Engineer: The target is a MarR family transcriptional regulator from Comamonadaceae: MPMDFLWRIEDQAFPLTVTDPVDIRNAAVLVAAGLVEAELPNESDASERPGVVLCITPLGRAALKRMRDKPA
The starting binder is this minibinder: MASNARASSAAGRRRNRRLTRREVRRYKRRADRRIRELARRDRSPEAIAAYDWAFDRWREIAEQAETDPDFIQGIFLRRLDAVLIIVRSAQ

Modelled complex:
Amino acid sequence: MPMDFLWRIEDQAFPLTVTDPVDIRNAAVLVAAGLVEAELPNESDASERPGVVLCITPLGRAALKRMRDKPA
Amino acid sequence: MASNARASSAAGRRRNRRLTRREVRRYKRRADRRIRELARRDRSPEAIAAYDWAFDRWREIAEQAETDPDFIQGIFLRRLDAVLIIVRSAQ
């Protein structure tokens, strides 16, 4: 799930290597939405090559705050 | 190995053109409607936060399409689809 992945990497050091194909797919969605910057393999290569998340964008930081801070 | 080049070429040509203002408004209207449909079905606090985020993000994407000369159709549609994927996964 893209937002779960974003939450997991929120406090990590960048650049961050990503090897799990599911994580690479989630990162690709976040890149397309403008929430992270990353260098990712094509979908056909995702199981064979790692990706690298370069940073979480200001929009990504705002999305994390907005969705995390909502009270039940 | 190179057998998919023709399909890639056709898809690339369609995604490489800019959208008209009418097309951007049409896609934004359709996107807003899809979020409202989801909001009728799931009213949890987590889902509501995702819907509110999605409305704001789509507004920003539409504004970017109006101002950025490099914001071609393929980028616009991929970004709209990514917003929908994120919202649906928050449910």

Analyst: All structures and outcomes here are computed rather than measured, so real binding may differ.

Engineer: Would D42S+E46R make the binder better?

Analyst: Probably, yes. Neither binder position has a steady target contact beforehand, and S42, in a loop, gains none. On helix 3, R46 forms a salt bridge with the target's D4 and lies against its M67 and D69. Replacing a negative charge with a positive one near these acidic residues is the likely benefit, though the mutations aren't tested separately. This mutant becomes the parent sequence.

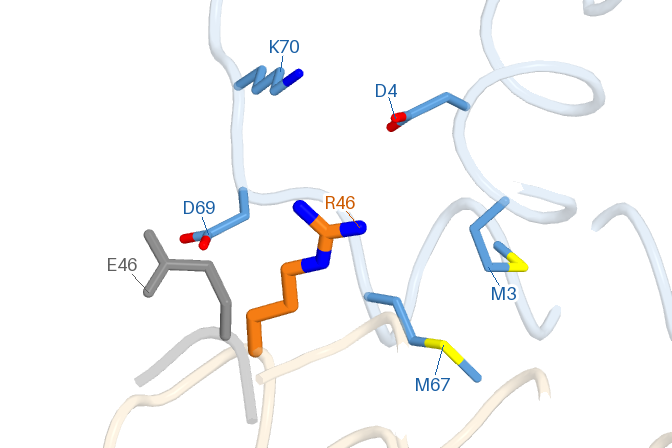
E46R near target residues M3, D4, M67, D69 and K70, with the old side chain gray, the new one orange and the target's residues blue. Here and below, any dashes link polar atoms that lie close in one sampled model; the text follows the consensus of the predictions, so the two can differ.

Engineer: I only have budget for mutants predicted to improve binding. Does D81N+I85E qualify?

Analyst: It doesn't; predicted binding is about flat. On the binder's helix 4, position 81 has no steady contact either way. I85 rests against the target's P2 and V29, while glutamate keeps only V29, so this spot seems not to require a hydrophobic side chain. The parent sequence stays.

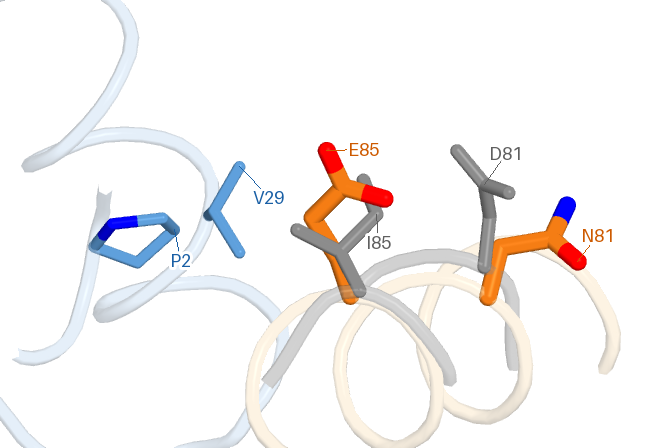
D81N+I85E beside target residues P2 and V29.

Engineer: How's binding affected by D52E+R57Q?

Analyst: Very negatively, in the prediction. In the parent sequence, helix 3's D52 grazes the target's R66, and R57 hydrogen-bonds to the backbone of the target's A33. The mutant can't be placed reliably on the target. Glutamine is shorter than arginine and may not reach that backbone, though D52E could contribute.

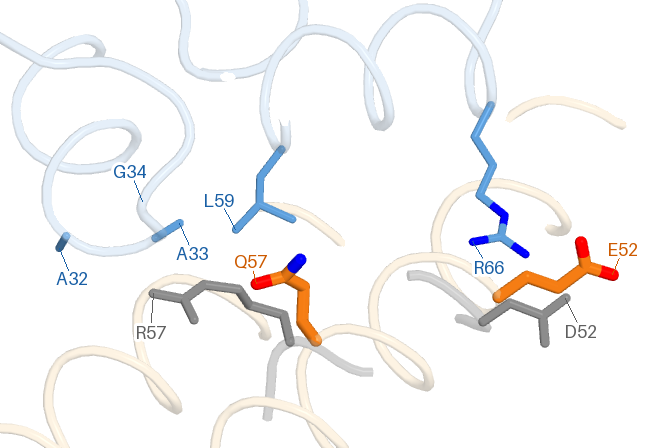
D52E+R57Q with target residues A32, A33, G34, L59 and R66.

Engineer: Would A49L+W53Y+R57W be preferred over the parent sequence for engaging the target?

Analyst: No, the parent sequence is expected to bind far better. Its A49 touches the target's M67, and its W53 nestles among the target's L35, A63, R66 and M67. The mutant has no dependable binding position. Leucine may crowd M67, tyrosine offers less nonpolar surface than tryptophan, and R57's hydrogen bond is at risk again.

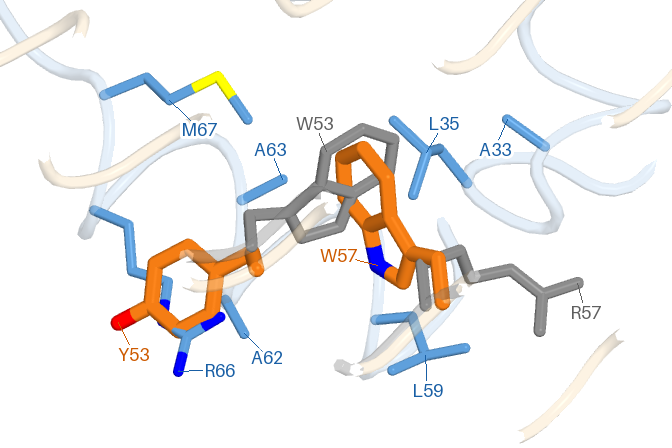
W53Y+R57W, laid onto the earlier design's pose, with target residues A33, L35, L59, A62, A63, R66 and M67.

Engineer: Would D52P+E60Q+A90E make the binder better?

Analyst: Probably, yes. Binder positions 52 and 60 only brush the target's R66 and L59, respectively, before and after. At the end of helix 4, E90 reaches the target's M3, where alanine had no steady contact. Its longer side chain may help, as may removing the charges at 52 and 60. All three carry forward into the new parent sequence.

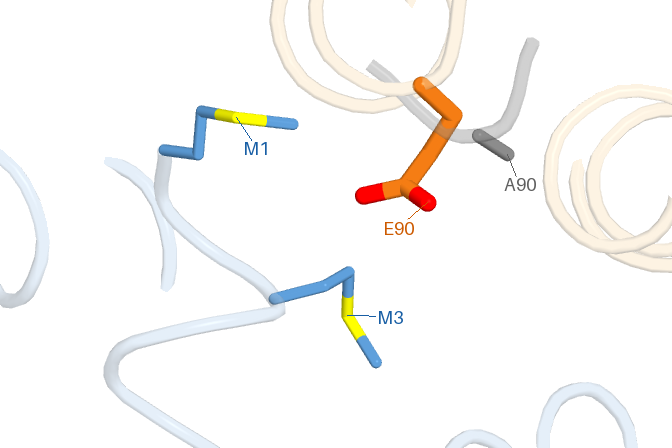
A90E beside target residues M1 and M3.

Engineer: Does A82L+E90D earn a place in my budget?

Analyst: It doesn't; predicted binding falls sharply. A82, on the binder's helix 4, sits against the target's A32 and A33, and the mutant has no trustworthy placement. Leucine is probably too bulky for so close an approach, while aspartate may fall short of the target's M3.

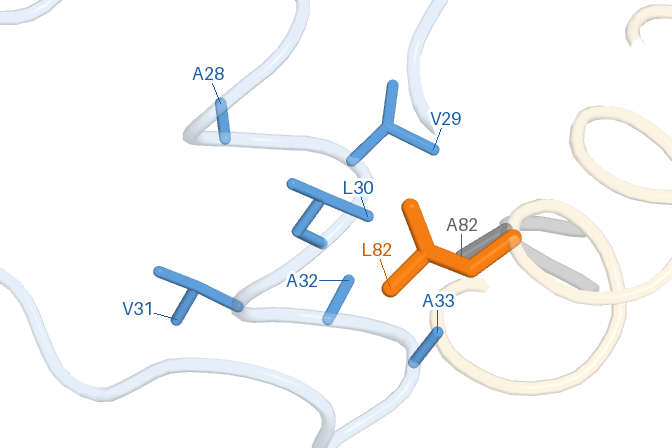
A82L, laid onto the earlier design's pose, with target residues A28 through A33.

Engineer: How's binding affected by R46I+R57K?

Analyst: It's predicted to be far weaker. In the parent sequence, R46 pairs with the target's D4 and leans on its W7, while R57 bonds to the target's A33 backbone and touches its L59. The mutant's position is uncertain. Isoleucine can't form a salt bridge, and lysine keeps the charge but lacks arginine's broad hydrogen-bonding group. Either could matter.

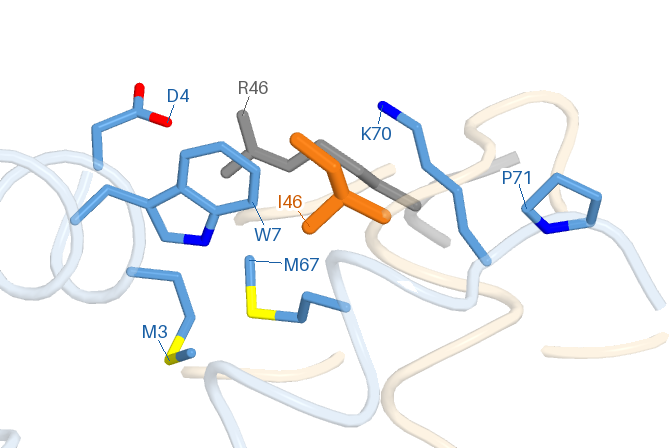
R46I with target residues M3, D4, W7, M67, K70 and P71.

Engineer: Would N16L+Q73R+I85E be preferred over the parent sequence?

Analyst: No; neither is expected to bind better. Binder positions 16, on helix 1, and 73, on helix 4, have no steady contacts before or after. E85 touches the target's V29 as isoleucine did, so glutamate is again tolerated. The binder's A50 loses contact with the target's M67, at no evident net cost. The parent sequence stays.

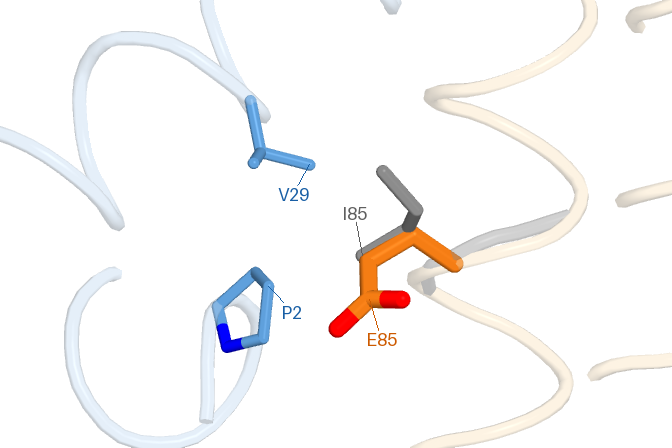
I85E beside target residues P2 and V29.

Engineer: Would R46E+P52D+E90A make the binder better?

Analyst: Probably not; it looks worse. These mutations restore the starting residues. Position 46 loses the target's D4 and W7, and position 90 loses its M3. D52 gains a salt bridge with the target's R66, which apparently doesn't compensate. That supports the value of R46, E90 or both.

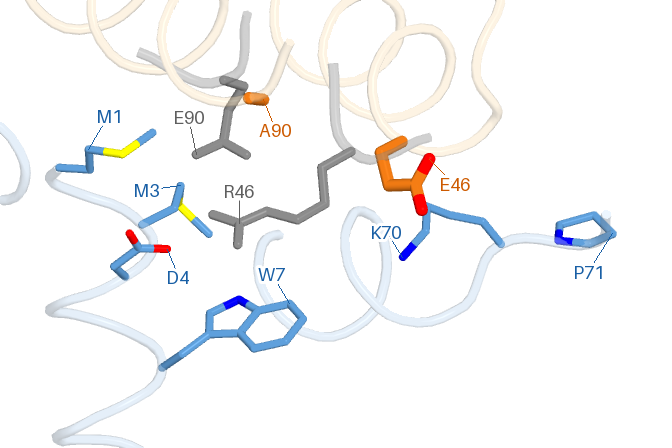
R46E+E90A with target residues M1, M3, D4, W7, K70 and P71.

Engineer: Does P52M+A82Q qualify for my budget?

Analyst: It doesn't; predicted binding drops steeply, and the mutant has no convincing binding position. The binder's A82 lies close to the target's A32 and A33, where glutamine, like leucine, may not fit. Methionine also adds bulk where proline only skimmed the target's R66, so the cause isn't isolated.

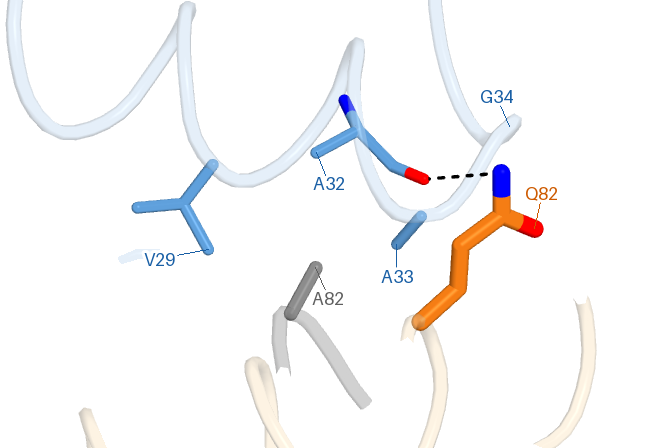
A82Q with target residues V29, A32, A33 and G34.

Engineer: How's binding affected by W53Q+I85D?

Analyst: Very negatively, with no reliable complex predicted. Glutamine replaces the large ring that covers the target's L35, A63, R66 and M67. Since binder position 85 accepts glutamate beside the target's V29, I suspect W53Q more, although the shorter aspartate might also hurt.

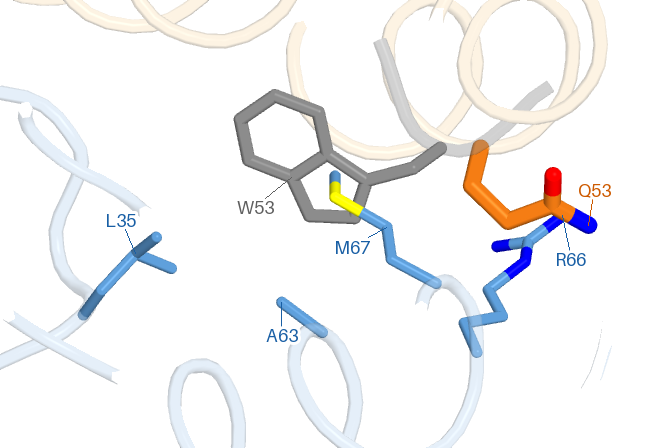
W53Q, laid onto the earlier design's pose, with target residues L35, A63, R66 and M67.

Engineer: Would A49Y+P52Y be preferred over the parent sequence?

Analyst: No, the parent sequence is predicted to bind far better. Y49 keeps alanine's contact with the target's M67 and adds its R66. Y52 makes a backbone hydrogen bond with R66, which proline hardly touched. These contacts don't explain the loss; perhaps the large rings disturb how helix 3 sits.

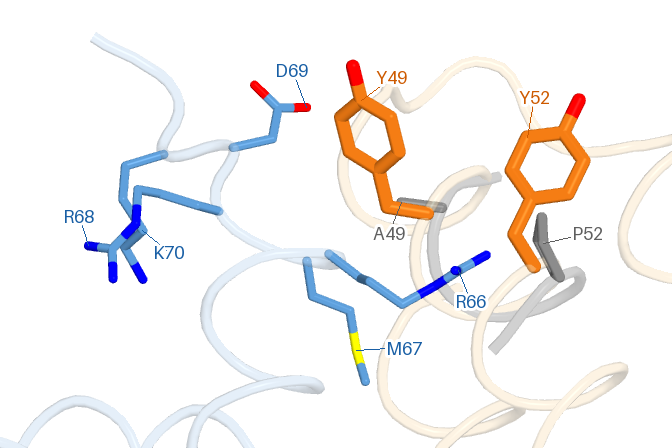
A49Y+P52Y with target residues R66, M67, R68, D69 and K70.

Engineer: Would R46M+D56R+E90M make the binder better?

Analyst: Probably not; it looks far worse, with no credible placement. Helix 3's D56 forms a salt bridge with the target's R66, and arginine there would likely repel it. M46 can't pair with the target's D4, and E90M alters the contact with its M3. Losing the salt bridges is a plausible cause.

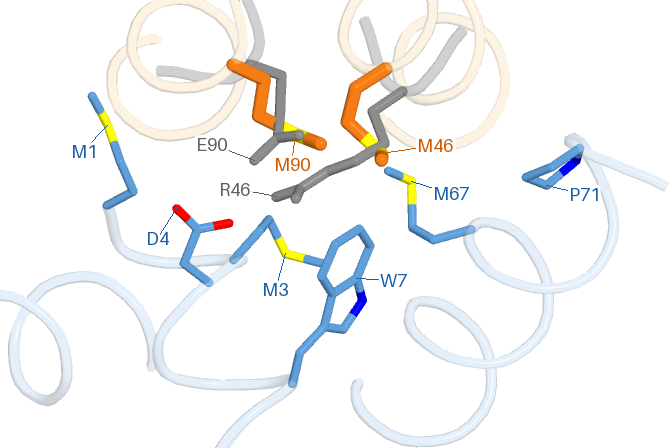
R46M+E90M with target residues M1, M3, D4, W7, M67 and P71.

Engineer: Is V83R+E90D within my budget rule?

Analyst: It isn't; predicted binding goes down heavily, and the complex becomes uncertain. The binder's V83 has no steady target contact, but a long, charged arginine beside A82 could disrupt helix 4's fit. E90D again shortens the side chain that meets the target's M3, and it can't be ruled out.

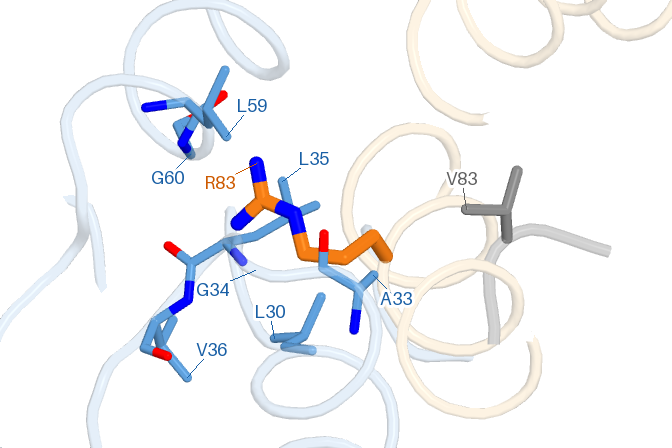
V83R, laid onto the earlier design's pose, with target residues L30, A33, G34, L35, V36, L59 and G60.

Engineer: How's binding affected by Q60S+I86A+E90Q?

Analyst: It's expected to be far weaker, and the mutant can't be positioned with confidence. I86, on the binder's helix 4, fits against the target's P2, M3 and V29, so alanine probably leaves a hydrophobic gap. Q60 scarcely meets the target's L59 and E90Q preserves length, which makes those mutations less likely causes.

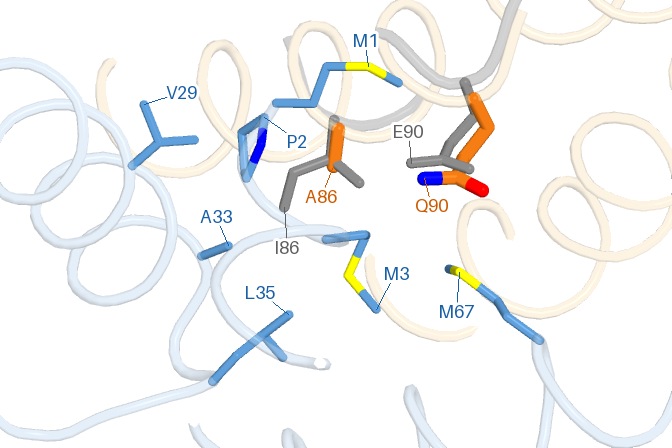
I86A+E90Q, laid onto the earlier design's pose, with target residues M1, P2, M3, V29, A33, L35 and M67.

Engineer: Would Y51V+P52S be preferred over the parent sequence?

Analyst: Yes, it's predicted to bind better. Binder position 51 has no steady contact either way. Where proline only grazed the target's R66, serine hydrogen-bonds to it, through backbone as well as side-chain atoms. A small polar residue seems to suit this spot, and it may also relieve proline's strain on helix 3, though Y51V could contribute. This becomes the parent sequence.

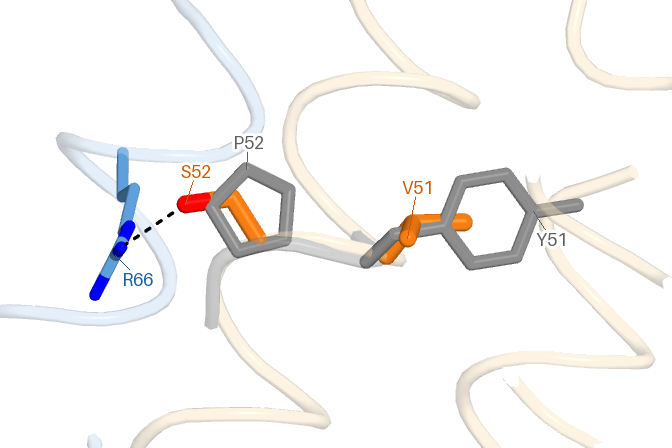
Y51V+P52S beside target residue R66.

Engineer: Would D56S+A82I make the binder better?

Analyst: Probably not; it looks far worse, without a dependable binding position. Serine gives up D56's salt bridge and is too short to match its packing with the target's R66. Isoleucine adds branched bulk where A82 meets the target's V29, A32 and A33. Either could explain it, and the parent sequence stays.

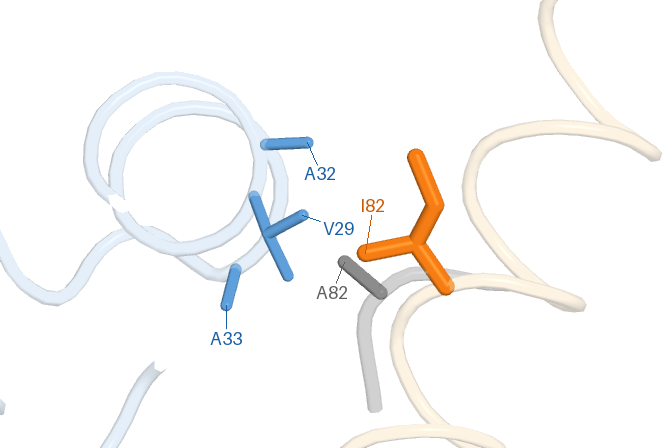
A82I with target residues V29, A32 and A33.

Engineer: Which design is best overall?

Analyst: The one carrying D42S+E46R+Y51V+D52S+E60Q+A90E. It's predicted to bind far better than the starting design, with a confidently modelled interface: MASNARASSAAGRRRNRRLTRREVRRYKRRADRRIRELARRSRSPRAIAAVSWAFDRWRQIAEQAETDPDFIQGIFLRRLDAVLIIVRSEQ

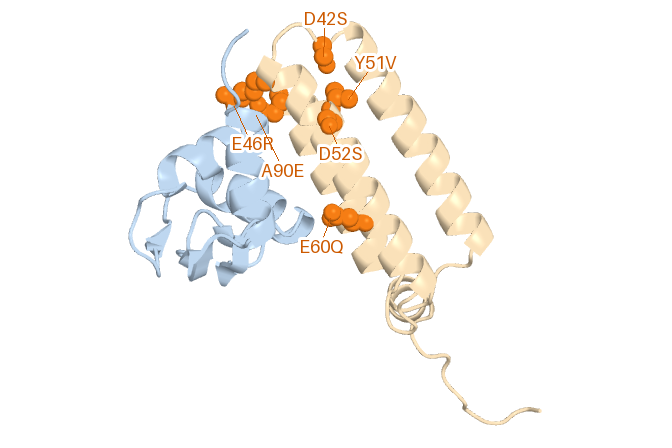
The final complex, with the target pale blue, the binder pale orange and side chains that differ from the start shown as orange spheres.

Engineer: What does this target want from a binder?

Analyst: On the binder's helix 3, the predictions favor a large aromatic, W53, over the target's L35, A63, R66 and M67, with small A49 and A50 against M67. Around it they favor R46 for the target's D4 and W7, acidic D56 and small polar S52 for its R66, and R57 for its A33 backbone.

On helix 4, they favor tiny A82 against the target's V29, A32 and A33, and hydrophobic I86 against its P2, M3 and V29. E90 reaches the target's M3, although its charge sits unfavorably close to the target's D4. Position 85 accepts isoleucine or glutamate.

The predictions argue against enlarging binder position 82, putting bulky residues at 49 and 52, shrinking W53 or I86, replacing R57, or giving up the salt bridges at 46 and 56. Every mutant changes several residues, so each preference for a single position remains an inference.